Reshaping an antibody against a plasmid stabilization protein

The target is a plasmid stabilization protein from Bacteroidota, or possibly one domain of it. The site spans its N-terminal strand, neighboring helices and a turn between later strands. The binder is an antibody Fv with a heavy and a light chain.

Target sequence: MIVKTKKSFNKDIDKISDSKLAQRIKETIEFIEKANTINQVHNLKKMKGDINAYRIRIGNYRLCFFFKNDIVELTIFAHRKDIYKYFP

Starting antibody: VH: EVQLVESGGGLVQPGGSLRLSCAASGFTSSGYYMNWVRQAPGKGLEWVSWIRIFIGTTYYADSVKGRFTISRDNAKNSLSLQMNSLRDEDTAVYYCARDDFLSDYDDDTVWGQGTTVTVSS VL: DIQMTQSPSSVSASVGDRVTITCRASQGIYNYLAWYQQKPGKAPKFLIYAASNLQSGVPSRFSGSGSGTDFTLTISSLQPEDFATYYCLQNRGYLGTFGGGTKVEIK

Predicted complex (target, then binder):
Amino acid sequence: MIVKTKKSFNKDIDKISDSKLAQRIKETIEFIEKANTINQVHNLKKMKGDINAYRIRIGNYRLCFFFKNDIVELTIFAHRKDIYKYFP
Amino acid sequence: EVQLVESGGGLVQPGGSLRLSCAASGFTSSGYYMNWVRQAPGKGLEWVSWIRIFIGTTYYADSVKGRFTISRDNAKNSLSLQMNSLRDEDTAVYYCARDDFLSDYDDDTVWGQGTTVTVSS
Amino acid sequence: DIQMTQSPSSVSASVGDRVTITCRASQGIYNYLAWYQQKPGKAPKFLIYAASNLQSGVPSRFSGSGSGTDFTLTISSLQPEDFATYYCLQNRGYLGTFGGGTKVEIK
Repeated sequence: MIVKTKKSFNKDIDKISDSKLAQRIKETIEFIEKANTINQVHNLKKMKGDINAYRIRIGNYRLCFFFKNDIVELTIFAHRKDIYKYFP
Repeated sequence: EVQLVESGGGLVQPGGSLRLSCAASGFTSSGYYMNWVRQAPGKGLEWVSWIRIFIGTTYYADSVKGRFTISRDNAKNSLSLQMNSLRDEDTAVYYCARDDFLSDYDDDTVWGQGTTVTVSS
Repeated sequence: DIQMTQSPSSVSASVGDRVTITCRASQGIYNYLAWYQQKPGKAPKFLIYAASNLQSGVPSRFSGSGSGTDFTLTISSLQPEDFATYYCLQNRGYLGTFGGGTKVEIK
């Protein structure tokens, strides 16, 4: 699947100083790129409030994105306690 | 104020190599895309290569695949394009660009002024 | 590969004229289309993203429309600074492709 990023996601990624967390995010993105359908993505949940909104669990963090037109648009990366403040 | 400055262009014989550099000032983010775009004399724009800075994934136009390598310097303030096995058709002005092609609002696009590569015997 | 066919290749126009430039994609690209302006000896300037959204600082006389395969850039009243070459770019996938360009010249 094609993966694109929003500015909000780019800003979230810039704050990450933990190299192990950064590596897990990279591996998750690479997996999404290699996947043929959204159903192949592990730790995936659909979000309430938007038909296109999804999240992936990475430890205590969530990778939040919209999936539309066969494109994954990475939008937010945040701690699970904070995601409902900003997404969807 | 983000600025991009290209360098390393010049005259080279067919089959030769050049390394282009793009120095970024003001701000460089790991989440953005960086691009090389070229324009042959009197011709249109051709997208050459880009890199997803955060994960390091690279993409190439078919015309340069296997000959050109895009990379980021360890200092993280510069982007490079290693060009090998150069051909006459690689003659162009090469632009470095931070340009997000997504549907995000208020994209901060920045293009350098270009560096000229001439491949001629 | 997605081919972009841009027309016309050039247009002669006067200040105040309405100018229309079209791009056609070889397959559906939804709204993943951008427009760029380039003046001689200068880097391209980003004008429009997602087919119809004006970049900050771009004059309101520029507008974009279309979706799917057929797209249009319109300059409602041509100004002296608008004489330039215009390019469309599709970015639906990882390999972006430019149209061939449209040179807007003074009549």

Residues are numbered sequentially along each chain, not by an antibody scheme. All structures and binding effects here are computed, and none has been tested experimentally. Each step makes substitutions in the parent sequence, the best design so far.

The first step pairs heavy S30R with heavy I55V, and computed binding goes up. Heavy Ser30 hydrogen-bonds to target Asp14 through both side chain and backbone. Arginine keeps the backbone bond, rests against target Ile13 and reaches the backbone of Ile13 and Ile16. Heavy Val55 shifts from target Lys26 and Ile29 to Ile29 and Glu30, while heavy Thr57 gains a bond to target Glu33. Either substitution could be responsible, and both carry forward.

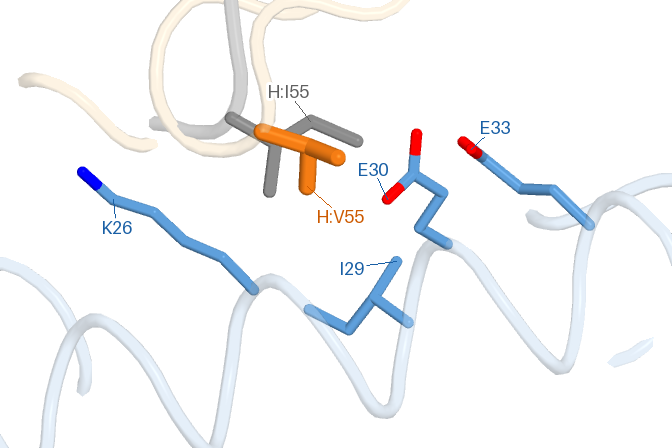
Heavy I55V near target Lys26, Ile29 and Glu30, with the old side chain gray, the new one orange and target residues blue. The close-ups each come from a single predicted structure, whose polar contacts are dashed; the text goes by what most predictions agree on, which may be fewer bonds.

Heavy V55K with heavy D106W ranks far lower and is dropped. In the parent sequence, heavy Val55 lies against target Ile29 and Glu30, and heavy Asp106 against target Lys7. The variant cannot be placed reliably, so its contacts offer no explanation.

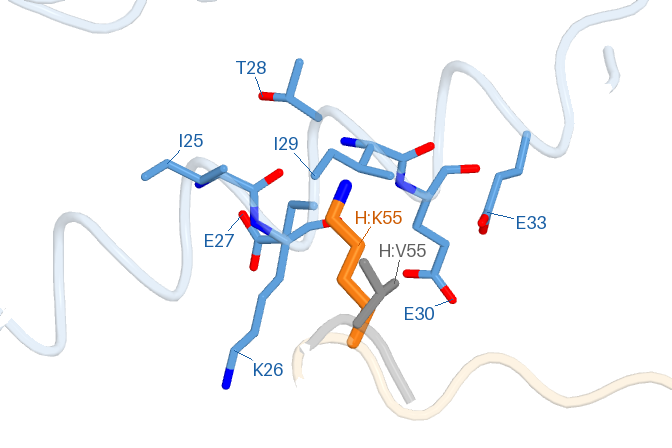
Heavy V55K, overlaid on the parent's pose, near target Lys26, Ile29, Glu30 and Glu33.

Combining heavy R30Y and light Y30R brings a large predicted loss. Heavy Tyr30 keeps the backbone bond to target Asp14 but lacks arginine's bonds to Ile13 and Ile16. Light Arg30 only grazes target Asn69, where tyrosine sat snugly. Arginine's ability to donate hydrogen bonds may matter at the heavy position, though the effects are not separated.

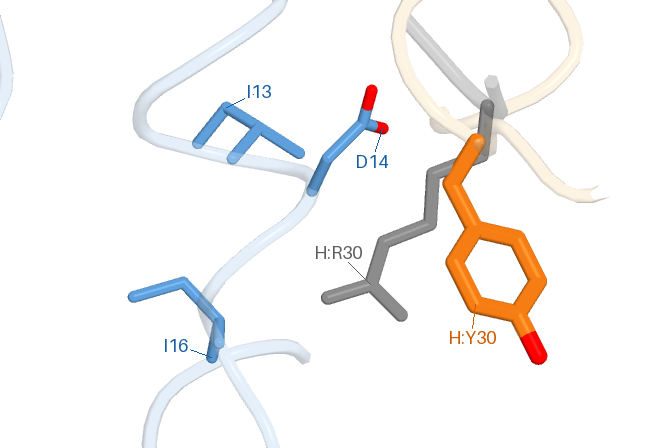
Heavy R30Y beside target Ile13, Asp14 and Ile16.

Heavy F54Q, on its own, scores far below the parent sequence. Phenylalanine nestles among target Ile13, Ala22, Ile25, Lys26 and Ile29, a largely hydrophobic patch on the helices. Glutamine retains only Ile13 from that patch and bonds to the backbone of target Ile13 and Ile16, while heavy Arg30 loses its hold on Ile13. The new polar bonds apparently cannot replace the ring's packing.

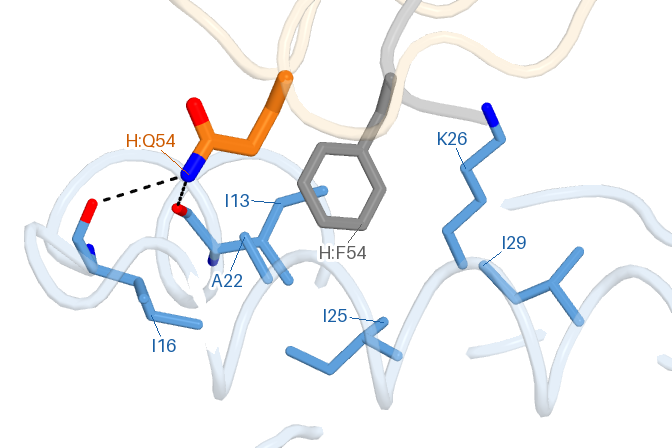
Heavy F54Q among target Ile13, Ile16, Ala22, Ile25, Lys26 and Ile29.

With heavy R52K and light Y94I, computed binding goes down sharply. Heavy Arg52 forms a salt bridge with target Glu33 and bonds to the Val3 backbone, while light Tyr94 covers target Met1 and Ile2. Lysine keeps the charge but lacks arginine's branched, hydrogen-bonding tip. That is only a possible cause, since the variant has no dependable modeled position.

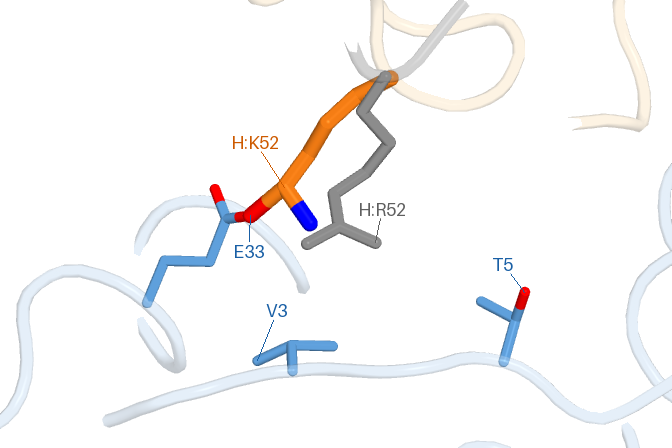
Heavy R52K near target Val3, Thr5 and Glu33.

Heavy G31P, R52S and D108R together rank far worse. Proline adds packing against target Thr5 and Phe9 where glycine made little contact. Serine, however, gives up arginine's links to target Val3 and Glu33, and the charge reversal at heavy 108 removes a salt bridge to target Lys7. The lost interactions plausibly outweigh the new ones.

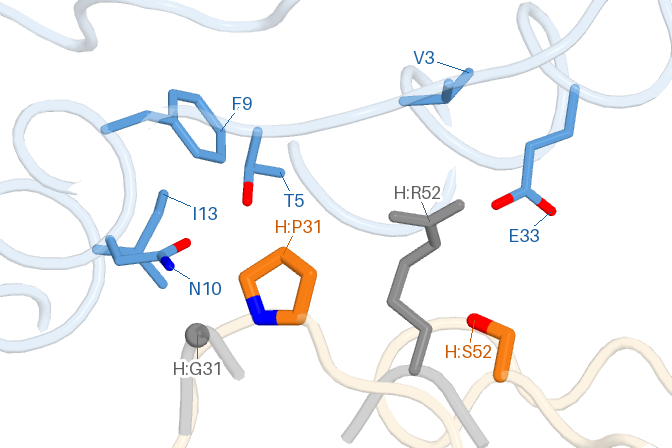
Heavy G31P and R52S with target Val3, Thr5, Phe9 and Glu33.

Light G96V gives a predicted gain and joins the parent sequence. Neither glycine nor valine touches the target consistently. Nearby, light Tyr94 gains a bond to the target Val3 backbone and loses its packing against Met1. Valine may help shape the light CDR3 loop, but the contacts do not establish why it helps.

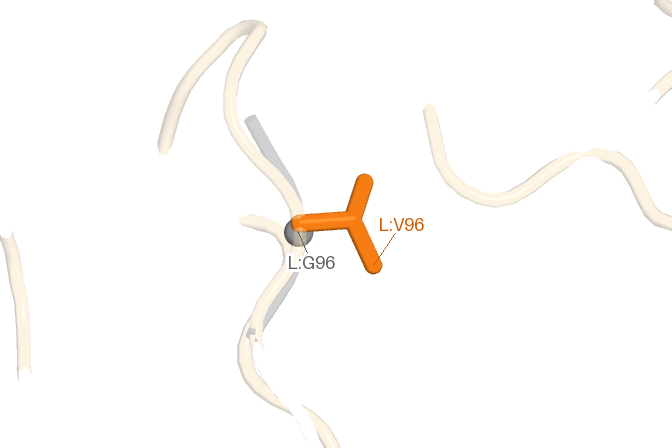
Light G96V, with no target residue close enough to draw.

The next step, heavy S29T with light Y94M, scores far below the parent sequence. Threonine loses serine's hydrogen bond to target Asp14. Methionine still lies against target Ile2, but tyrosine's bonds to the backbone of Met1 and Val3 disappear. Hydrophobic contact alone may be insufficient on this strand, although either substitution could account for the loss.

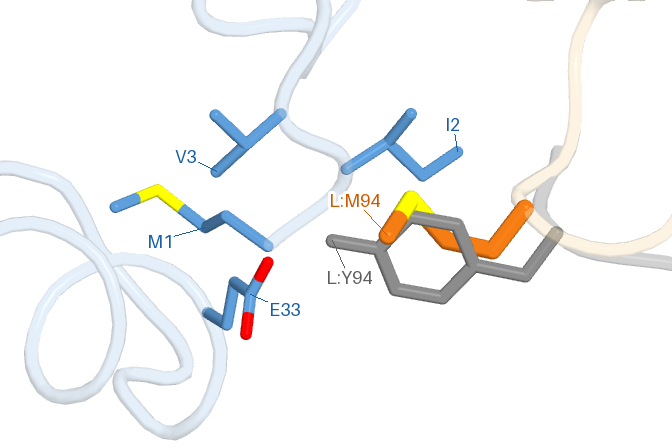
Light Y94M beside target Met1, Ile2, Val3 and Glu33.

Heavy V55I, light Y30G and light N91R rank lower as a set. Isoleucine keeps target Ile29 but loses Glu30, and glycine gives up tyrosine's contact with target Asn69. Light Arg91 preserves a backbone bond to target Lys4 while placing a positive charge beside that lysine. Reduced packing and repulsion may both contribute.

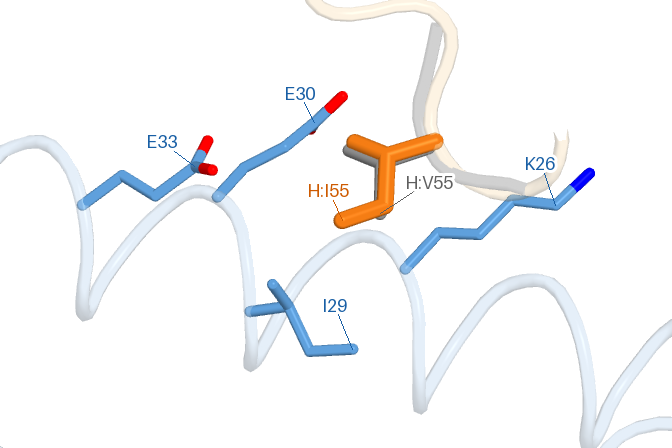
Heavy V55I near target Lys26, Ile29, Glu30 and Glu33.

Heavy G31N plus heavy D100S produces a large predicted loss. Both original residues merely brush the target. Asparagine now bonds to target Asp14, and serine makes no lasting contact. Meanwhile heavy Ser29 loses its bond to Asp14 and heavy Arg30 loses target Ile13, suggesting that the new contact comes at its neighbors' expense.

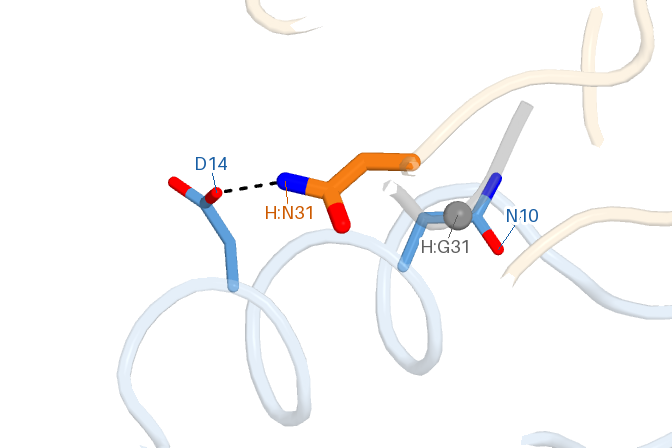
Heavy G31N beside target Asn10 and Asp14.

Heavy S29G, Y33F and L102F together score above the parent sequence, and all carry forward. Glycine gives up serine's bond to target Asp14, so that bond appears dispensable. Heavy Phe33, like the tyrosine before it, only skims the target's first strand. Heavy Phe102 packs against target Lys4 and bonds to it through its backbone, where leucine made glancing contact. This step alone cannot assign the credit.

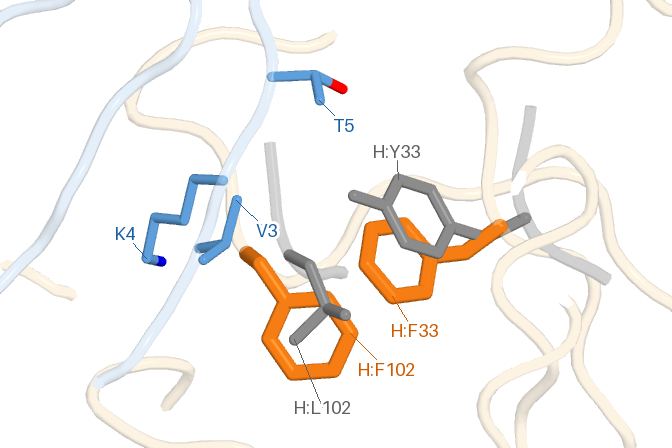
Heavy L102F and Y33F along target Val3, Lys4 and Thr5.

Heavy F54V, heavy D104H and light G93I rank far worse. Valine reaches target Ile13 and Ile29 but leaves Ala22, Ile25 and Lys26. Histidine removes a negative charge near target Glu73 without forming a stable contact, and light 93 still just brushes target Ile2. Given the glutamine result, losing the heavy Phe54 ring is the likeliest cause.

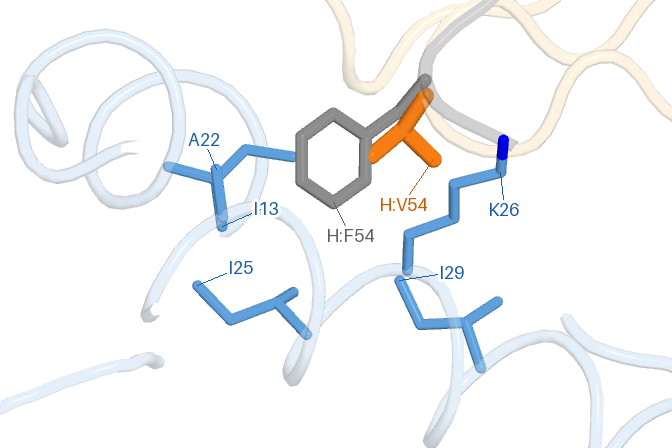
Heavy F54V among target Ile13, Ala22, Ile25, Lys26 and Ile29.

The reversion heavy F102L leaves computed binding about level, and phenylalanine stays. Leucine loses both the packing and the backbone bond at target Lys4. Those contacts therefore seem to add little, and the earlier gain probably owes more to heavy S29G, Y33F or both.

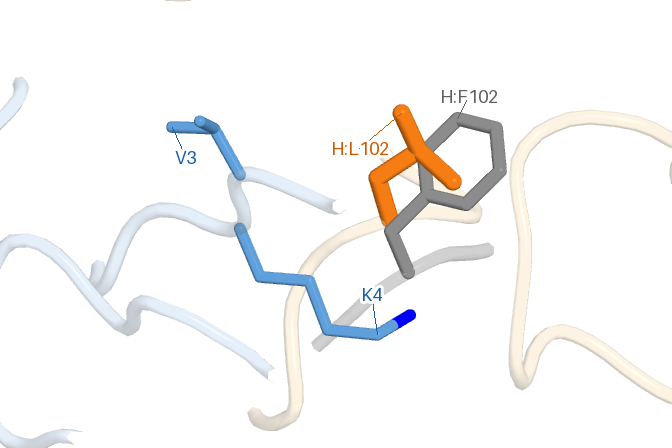
Heavy F102L beside target Val3 and Lys4.

With heavy G29S, R30S and V55L, the design ranks far lower. Both serines bond to target Asp14, but arginine's reach to Ile13 and Ile16 is gone. Leucine contacts target Lys26 and Ile29 instead of Ile29 and Glu30, and heavy Thr57 loses target Glu33. This roughly undoes the first step's contact changes, which may explain the loss.

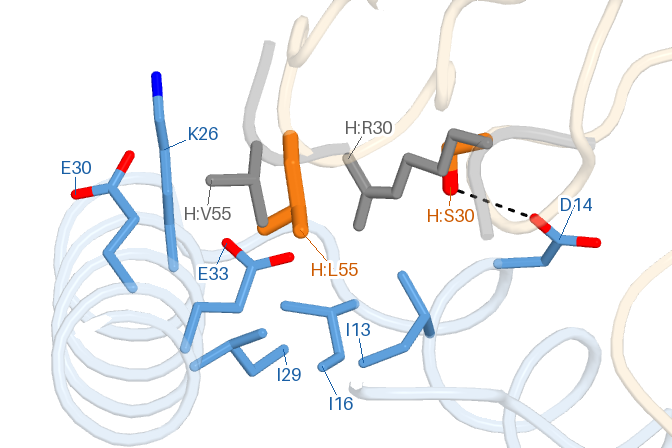
Heavy V55L and R30S with target Ile13, Asp14, Ile16, Lys26, Ile29 and Glu30.

Heavy Y105I scores about the same as the parent sequence and is not kept. Tyrosine leans on target Lys7, whereas isoleucine has no persistent partner, so this packing looks optional.

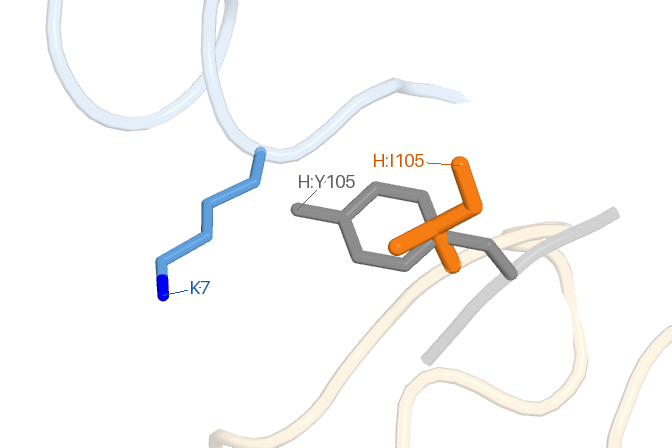
Heavy Y105I near target Lys7.

Heavy F54D sends computed binding down steeply. Of the patch that phenylalanine covers, aspartate touches only target Ile13. A short, charged side chain is costly to remove from water and probably suits this hydrophobic surface poorly, consistent with the glutamine and valine variants also covering less of it.

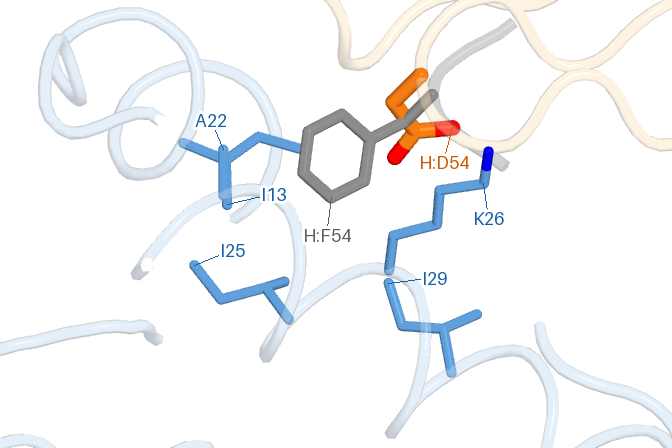
Heavy F54D among target Ile13, Ala22, Ile25, Lys26 and Ile29.

Light Y32G ranks about even, leaving the parent sequence unchanged. Removing the ring erases its packing against target Lys4 and Ile71, apparently at little cost.

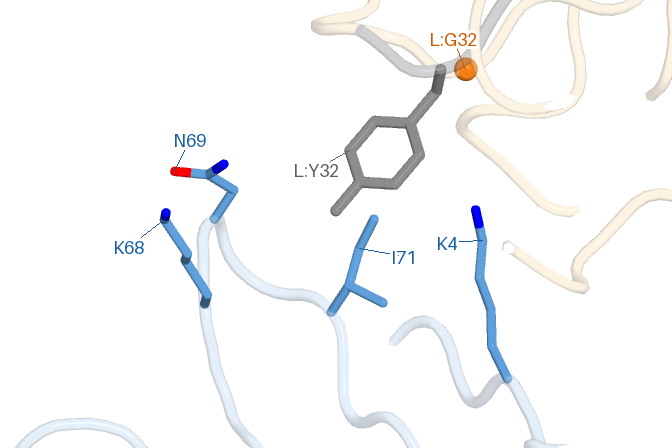
Light Y32G near target Lys4, Lys68, Asn69 and Ile71.

Heavy D107W makes little predicted difference and is not adopted. Aspartate's salt bridge to target Lys7 vanishes, and tryptophan finds no regular contact. Heavy Asp108 also pairs with that lysine, which may cushion the change.

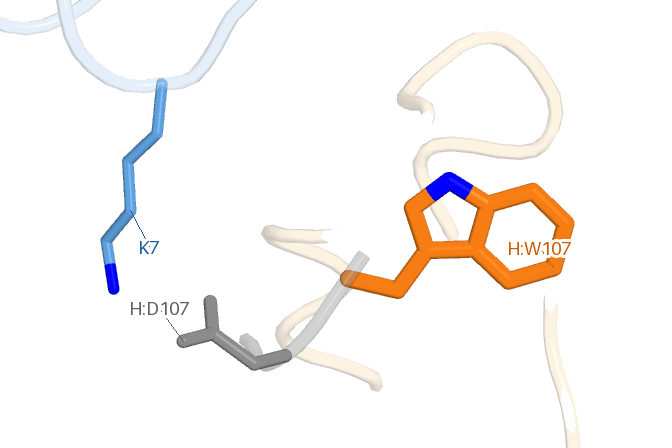
Heavy D107W near target Lys7.

The best design overall carries heavy S29G, S30R, Y33F, I55V and L102F, plus light G96V. It ranks far better than the start, and its interface is predicted with confidence.

Final antibody: VH: EVQLVESGGGLVQPGGSLRLSCAASGFTGRGYFMNWVRQAPGKGLEWVSWIRIFVGTTYYADSVKGRFTISRDNAKNSLSLQMNSLRDEDTAVYYCARDDFFSDYDDDTVWGQGTTVTVSS VL: DIQMTQSPSSVSASVGDRVTITCRASQGIYNYLAWYQQKPGKAPKFLIYAASNLQSGVPSRFSGSGSGTDFTLTISSLQPEDFATYYCLQNRGYLVTFGGGTKVEIK

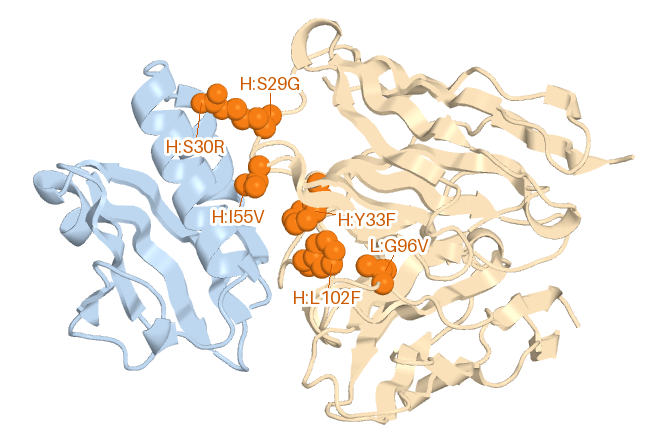
The final complex, with the target pale blue, the binder pale orange and side chains that differ from the start as orange spheres.

The predictions most clearly favor a large hydrophobic ring at heavy 54, covering the target's helical patch around Ile13, Ile25 and Ile29. Around it, they favor side chains that bond to exposed target backbone: heavy Arg30 at Ile13 and Ile16, heavy Arg52 at Val3 with a salt bridge to Glu33, and light Tyr94 at Met1 and Val3. Those preferences, like compact valine at heavy 55 and glycine at heavy 31, rest on combined substitutions and are less certain. Valine at light 96 helps on its own, seemingly indirectly.

Heavy 102, 105 and 107 and light 32 each tolerate a substitution that removes contacts, though keeping an acidic partner for target Lys7 looks prudent. The predictions argue against small or polar residues at heavy 54 and, more tentatively, against replacing heavy Arg30, heavy Arg52 or light Tyr94, or putting positive charge next to target Lys4 or Lys7.